The surface covered by this nanobody lay mostly along helices of its target, a bacterial MmcQ/YjbR family DNA-binding protein. It combined exposed aspartates and glutamates with nonpolar patches of leucine, alanine and valine, interspersed with histidine, glutamine and tyrosine.

Target sequence: MSLLTLEEIKATCLAKAGSSAGYPFGEGTLVFKVLDRMFALISEDENPLRLNLKCDPEDAQALRAQYPAIIPGYHMNKRHWNSLLLDGSLPEKLVHELIDHSYQLVVAKMSQAQQRKLRAVDRGS

Starting nanobody: QVQLVESGGALVQPGGSLRLSCAASGFTDGFMAMRWYRQAPGKEREWVAGMMSSVDATSYEDSVKGRFTISRDDARNTVYLQMNSLKPEDTAVYYCNVFQFRNYWGQGTQVTVSS

Backbone model:
């Protein structure tokens, strides 16, 4: 049984500075972006829900070895993306930290000006 | 002003134990990936162990599983590597690494396992 609902995942992702959500690939896959870059995708029509997140390759391999519900990214670059099956077996805190990890990795690829803008927004609330 | 300060490297005999420490400061709240790497002379730096902040997700390179344990003291913002049953092939400079929006590296601590 999943500990996290679709609405909880949406709230966590949208709380990130500069985030937005949409359906660029059509219904059924909700995509979260920071500015214009994807950091999370969730397959709303699946049971269990599947959450795709970016991850460093070493961390991705380690997580897959420890957690059966973490598998190579479905339809994504398997070296840098994991799929999390939200079947209740993953600790809730782990899922939140992996969402934050993915967000940070995407932000790290942005220009320093964009990164400063995002940090300023985050502090200025 | 981010700093990683490593300590604990020493010369030990085969079969011995060491505990490495990495004191982290200057990091913001939020996710941190914390890892240990090592580099033996003439070899590439290799990942040894990792953990995510504040969770039980730890992982180890195959040759150290069952011998090494990564852990953290959140109150002191310190990451540890407990190394048991040390072998000569564990001889290397050990580096602490933390990812938070970019990778941060310590300067390394030397571990030498020799009779």
């Amino acid at each position: 049984m999943s500990l996290l609902t679709l609405e909880e995942i949406k709230a966590t992702c949208l709380a990130k500075a500069g985030s937005s959500a949409g359906y660029p690939f059509g219904e059924g896959t909700l995509v979260f972006k920071v500015l214009d870059r994807m950091f999370a995708l969730i397959s709303e029509d699946e049971n269990p829900l599947r959450l795709n997140l970016k991850c460093d390759p070493e961390d991705a391999q380690a997580l897959r070895a420890q957690y059966p519900a973490i598998i190579p990214g479905y339809h994504m670059n398997k070296r840098h993306w994991n799929s999390l099956l939200l079947d209740g077996s993953l600790p809730e805190k782990l899922v939140h930290e992996l969402i934050d990890h993915s967000y940070q990795l995407v932000v790290a690829k942005m220009s320093q000006a964009q990164q400063r803008k995002l940090r300023a927004v985050d502090r200025g609330s | 002003q981010v700093q990683l300060v490593e300590s604990g490297g020493a010369l030990v005999q085969p079969g011995g134990s060491l505990r490495l420490s990495c004191a982290a400061s200057g990091f913001t709240d939020g996710f941190m990936a914390m890892r240990w790497y090592r580099q033996a002379p003439g070899k590439e730096r290799e990942w040894v162990a990792g953990m995510m902040s504040s969770v039980d997700a730890t992982s180890y390179e195959d040759s150290v599983k069952g011998r090494f344990t990564i852990s953290r003291d959140d109150a002191r913002n310190t990451v540890y590597l407990q190394m048991n049953s040390l072998k000569p092939e564990d001889t290397a400079v050990y580096y602490c690494n933390v990812f938070q929006f970019r990778n941060y590296w310590g300067q390394g601590t030397q571990v030498t396992v020799s009779s």

All structures and binding outcomes here were predicted by computer rather than measured. Residues were numbered sequentially along each chain, without an antibody numbering scheme.

In the starting model, Arg35 of the binder's CDR1 loop formed salt bridges with target Asp56 and Asp59. CDR2 lay against target Leu63 and Leu94, while Phe99 and Phe101 of CDR3 covered the helix around target Gln104. Each candidate was built from and compared with the reference, the best design up to that point.

Changing binder Phe31 to Tyr in CDR1 left predicted binding about the same. Both rings rested on target Glu97, Asp100, His101 and Gln104, with identical backbone hydrogen bonds. The added hydroxyl found no new partner, and Phe31 stayed.

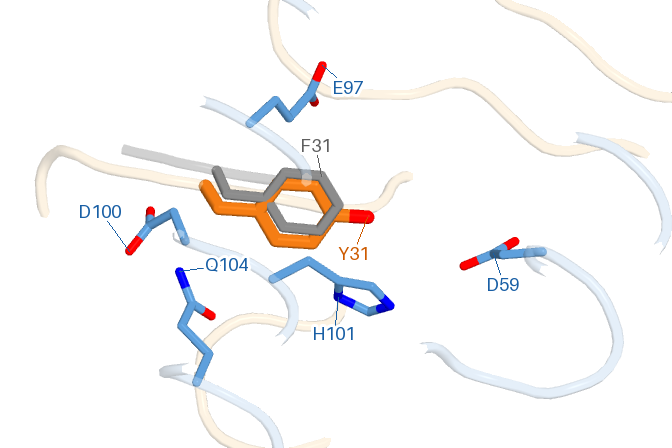
Binder Phe31 to Tyr, with the old side chain gray, the new one orange, and target residues including Glu97, Asp100 and His101 blue. These views use one predicted model apiece and draw its polar contacts as dashes; only those that persist from model to model count as bonds in the text.

The substitution Gly30 to Ser was predicted to improve binding and entered the reference. Glycine had grazed target Asp100 and Gln104, whereas serine held no lasting contact. Binder Trp47 gained contact with target Glu58, and binder Phe99 with target Ala108, although binder Phe31 lost its backbone hydrogen bonds to the target. Serine may have acted indirectly, by restricting a flexible loop.

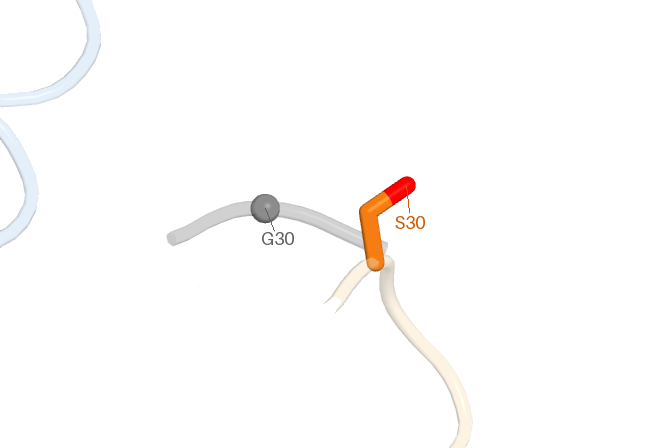
Binder Gly30 to Ser, with the old binder laid onto the new pose.

Together, Met52 to Lys and Ala57 to Leu were strongly disfavored by the calculation and were dropped. Both original CDR2 residues had touched target Leu63, and the methionine also reached target Asp59. The candidate could not be placed reliably; charge or extra bulk beside that leucine may have been responsible.

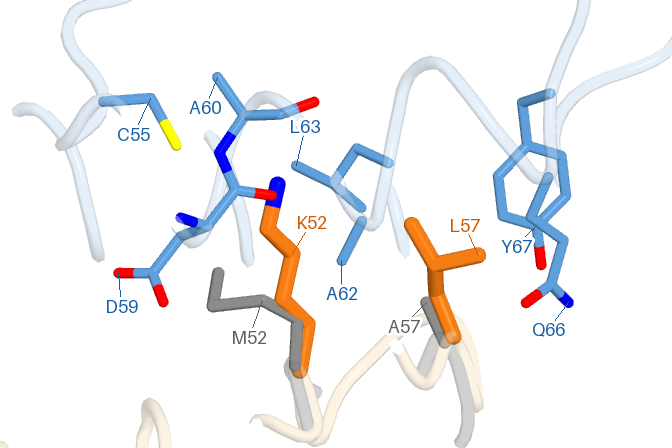
Binder Met52 to Lys and Ala57 to Leu, laid onto the earlier pose near target Asp59, Leu63 and Gln66.

A candidate combining Ser53 to Lys, Val55 to Leu and Phe101 to Asn was predicted to diminish binding sharply. In the reference, which stood, the serine hydrogen-bonded to target Glu97, the valine lay against target Tyr67 and Leu94, and the ring covered target Tyr103, Gln104 and Val107. No dependable complex emerged to show which change mattered.

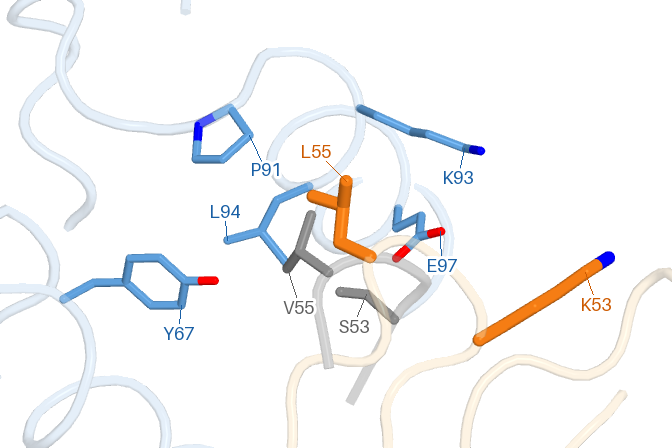
Binder Val55 to Leu and Ser53 to Lys near target Tyr67, Leu94 and Glu97.

For Met32 to Arg with Phe101 to Gly, the predicted effect was strongly negative, and neither was kept. The methionine had contacted target Glu97 and His101, and glycine removed the ring beside target Val107. Arginine might have seemed suited to a nearby glutamate, but the pair left the binding orientation uncertain.

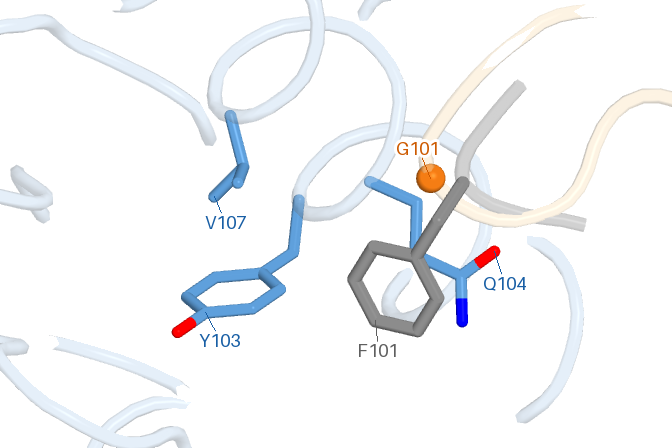
Binder Phe101 to Gly beside target Tyr103, Gln104 and Val107.

Alone, Phe101 to Tyr was essentially neutral in the calculation, leaving the reference unchanged. Tyrosine preserved the packing against target Tyr103, Gln104 and Val107, along with the backbone hydrogen bond to that glutamine.

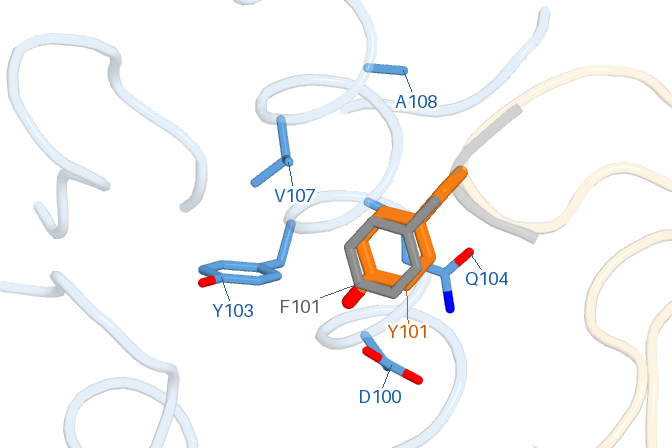
Binder Phe101 to Tyr near target Tyr103, Gln104 and Val107.

Ser59 to Asp in CDR2 was predicted to impair binding severely and was rejected. Serine had sat against target Ala62, while the candidate had no trustworthy placement. A larger, negatively charged group probably fitted poorly on a helix that already carried target Glu58 and Asp59.

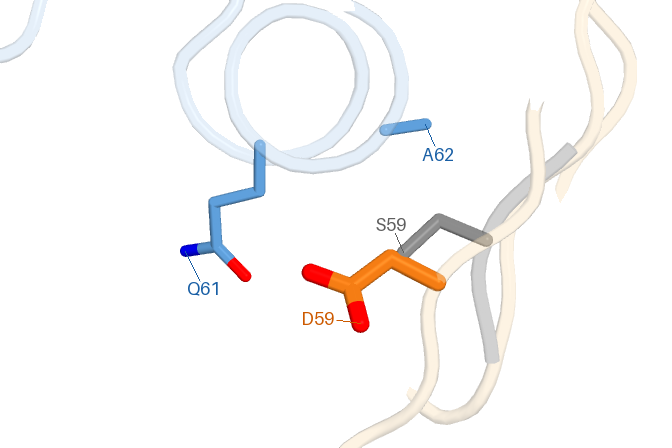
Binder Ser59 to Asp beside target Gln61 and Ala62.

Pairing Ser54 to Arg with Phe99 to Ile was heavily disfavored by the calculation, so the reference held. The serine had hydrogen-bonded to target Glu97, and the ring had spanned target His101, Gln104, Leu105 and Ala108. Isoleucine may have been unable to cover that patch, but the new geometry was unresolved and arginine could also have contributed.

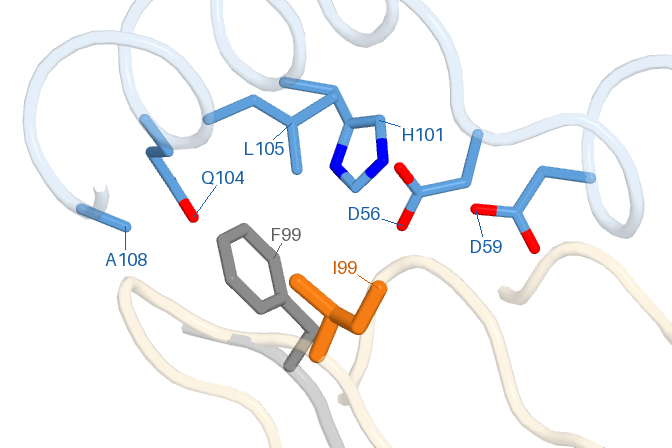
Binder Phe99 to Ile near target His101, Gln104, Leu105 and Ala108.

Ser53 to Glu, Phe99 to Leu and Phe101 to Gly jointly had a large negative predicted effect and were discarded. No credible complex resulted. Plausibly, glutamate repelled the serine's former partner, target Glu97, while removing both CDR3 rings weakened packing around target Gln104.

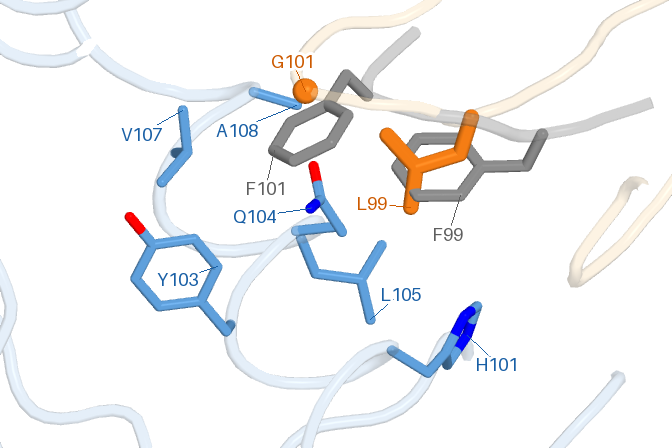
Binder Phe99 to Leu and Phe101 to Gly near target His101, Gln104 and Val107.

The candidate carrying Ala33 to His, Gln100 to Asn and Phe101 to His was predicted to diminish binding and was set aside. Binder His33 gained a hydrogen bond to target His101, and binder position 100 stayed peripheral. The binder's own His101 kept contact with target Gln104 but lost target Tyr103 and Val107. A new hydrogen bond thus did not guarantee a net gain.

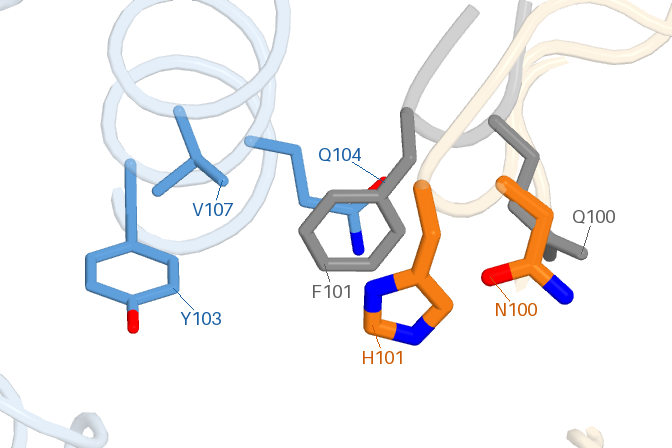
Binder Phe101 to His and Gln100 to Asn beside target Tyr103, Gln104 and Val107.

Met32 to Tyr made little difference to predicted binding and was not adopted. The ring retained target Glu97 and His101 and added target Asp59 and Leu98. However, binder Met52 lost its contacts with target Asp59 and Leu63, perhaps cancelling the benefit.

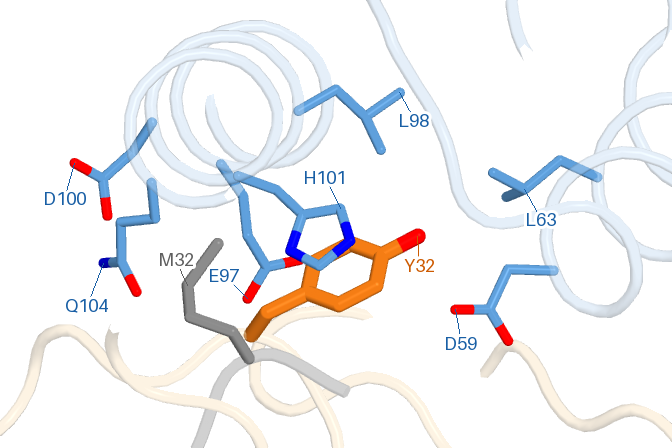
Binder Met32 to Tyr near target Asp59, Glu97, Leu98 and His101.

Phe101 to Asp was favored by the calculation and was carried forward. Aspartate gave up the ring's packing and the backbone hydrogen bond, only brushing target Gln104 and Ala108. The contacts did not explain this result.

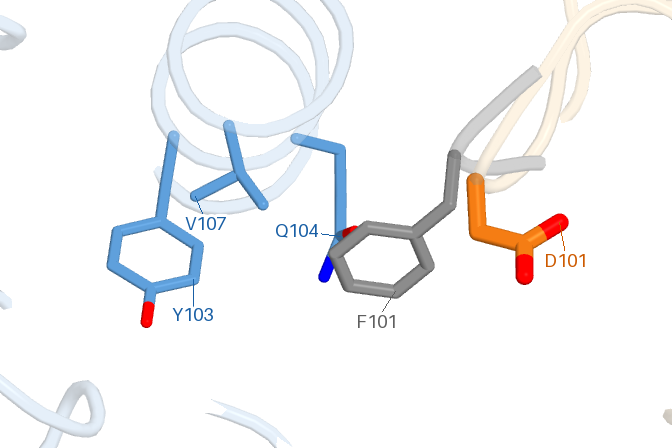
Binder Phe101 to Asp beside target Tyr103, Gln104 and Val107.

Met52 to Ile with Asp101 to Tyr was predicted to boost binding, giving a new reference. Isoleucine kept methionine's contacts with target Asp59 and Leu63. Tyrosine restored the packing on target Tyr103, Gln104 and Val107 and the backbone hydrogen bond. In CDR1, Met32 gained contacts as Phe31 lost some. Neither substitution could be credited separately.

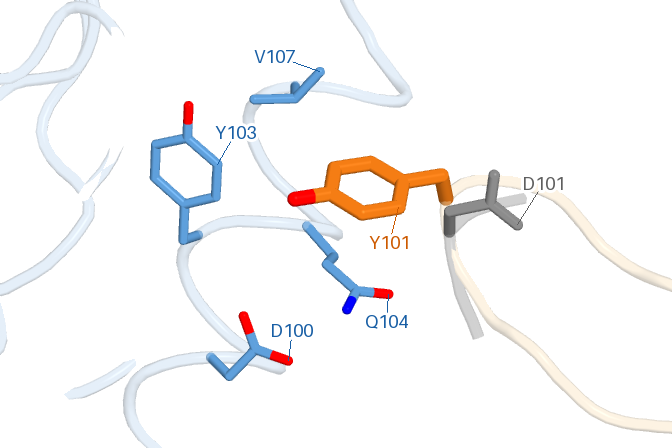
Binder Asp101 to Tyr near target Tyr103, Gln104 and Val107.

Combining Ala33 to Val, Arg35 to Pro and Ser54 to Asp was predicted to impair binding greatly, and the reference remained. The candidate's position was indeterminate. Proline could not supply arginine's salt bridges to target Asp56 and Asp59, and aspartate replaced a hydrogen-bond partner of target Glu97, so poor charge matching was a likely contributor.

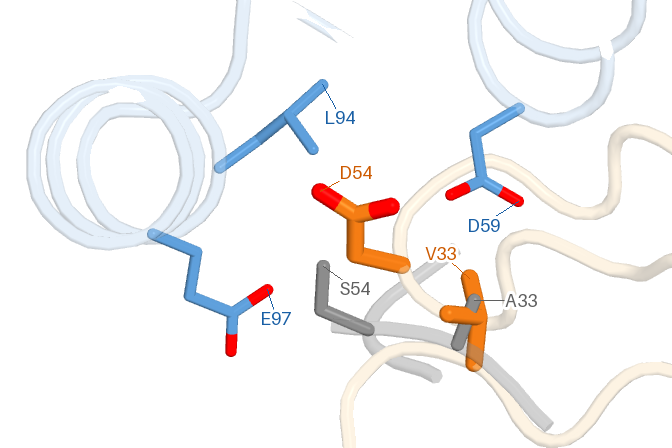
Binder Ser54 to Asp and Ala33 to Val, laid onto the earlier pose near target Asp59, Leu94 and Glu97.

For Met32 to Leu, Ser54 to Val and Thr58 to Arg, the predicted effect was positive, and all three were retained. Leucine maintained contact with target Asp59, Leu98 and His101. Valine exchanged a hydrogen bond to target Glu97 for nonpolar packing on target Leu94, while arginine, like threonine, only skimmed target Ala62. New hydrogen bonds linked binder Ser30 to target Glu97 and the backbone of binder Tyr60 to target Gln61. The group may have benefited from covering a leucine while still satisfying the glutamate.

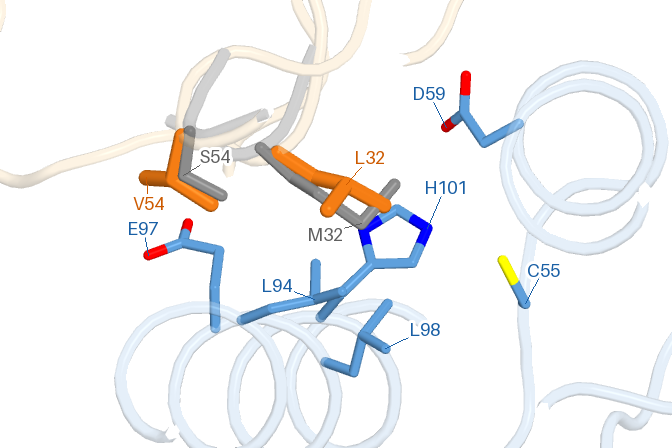
Binder Met32 to Leu and Ser54 to Val near target Leu94, Glu97, Leu98 and His101.

Gln100 to Ser had a negligible predicted effect and was not taken up. Either residue scarcely reached target Gln104. Binder Ser30 gained hydrogen bonds to target Asp100 and Gln104 without evident benefit.

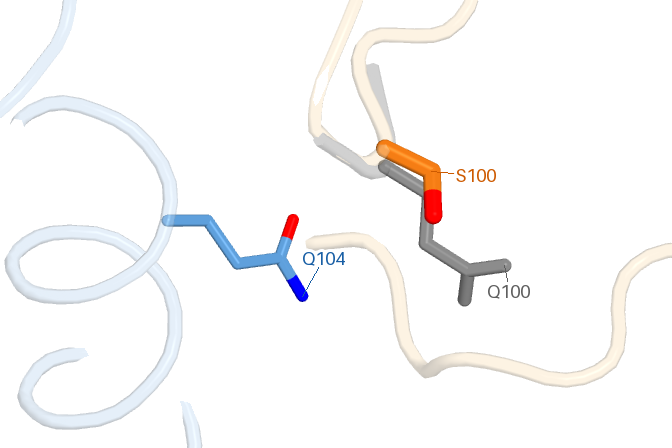
Binder Gln100 to Ser beside target Gln104.

Ala33 to Tyr with Val55 to His was strongly disfavored by the calculation and was dropped. Tyrosine pressed against target Asp59 and His101, while histidine kept target Leu94, lost target Tyr67 and hydrogen-bonded to target Glu97. Binder Ser30 lost its bond to that glutamate, and binder Leu32 lost target Asp59 and Leu98. The larger side chains appeared to displace their neighbors.

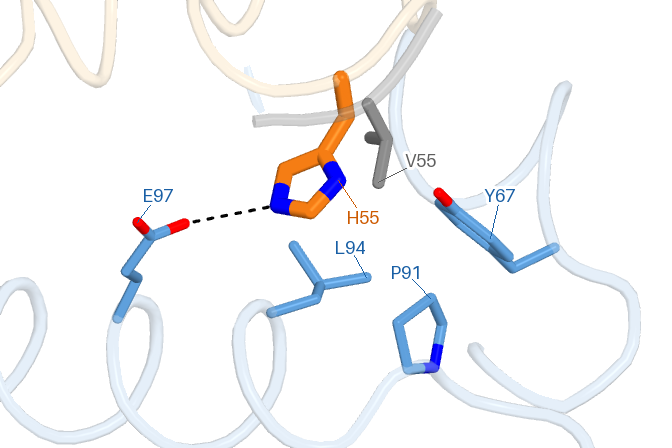
Binder Val55 to His near target Tyr67, Leu94 and Glu97.

The best design overall carried Gly30 to Ser, Met32 to Leu, Met52 to Ile, Ser54 to Val, Thr58 to Arg and Phe101 to Tyr. It was predicted to bind far better than the start, with a confidently modelled interface.

Final nanobody: QVQLVESGGALVQPGGSLRLSCAASGFTDSFLAMRWYRQAPGKEREWVAGMISVVDARSYEDSVKGRFTISRDDARNTVYLQMNSLKPEDTAVYYCNVFQYRNYWGQGTQVTVSS

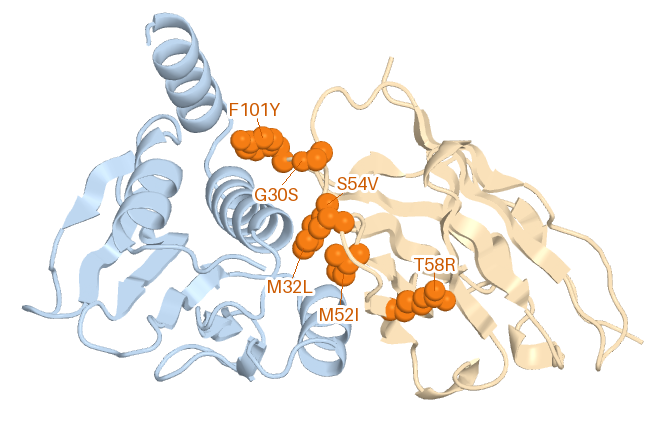
The final complex, with the target pale blue, the binder pale orange and the substituted side chains as orange spheres.

The predictions favored a binder that met the target's acids with positive charge or hydrogen-bond donors: Arg35 for target Asp56 and Asp59, and Ser30 for target Glu97. Aliphatic side chains at binder positions 32, 52, 54 and 55 covered target Leu98, Leu63, Leu94 and Tyr67, while small, neutral Ser59 fitted against target Ala62. Binder Phe99 and Tyr101 covered the helix around target Gln104, although a ring at binder position 101 was not essential, since aspartate had been favored over phenylalanine there.

The clearest substitution to avoid was aspartate at binder position 59. The calculations also disfavored candidates that put charges at binder positions 52 to 54, enlarged Ala33 or Val55, or replaced Arg35 or Phe99, but those cautions came only from combined substitutions.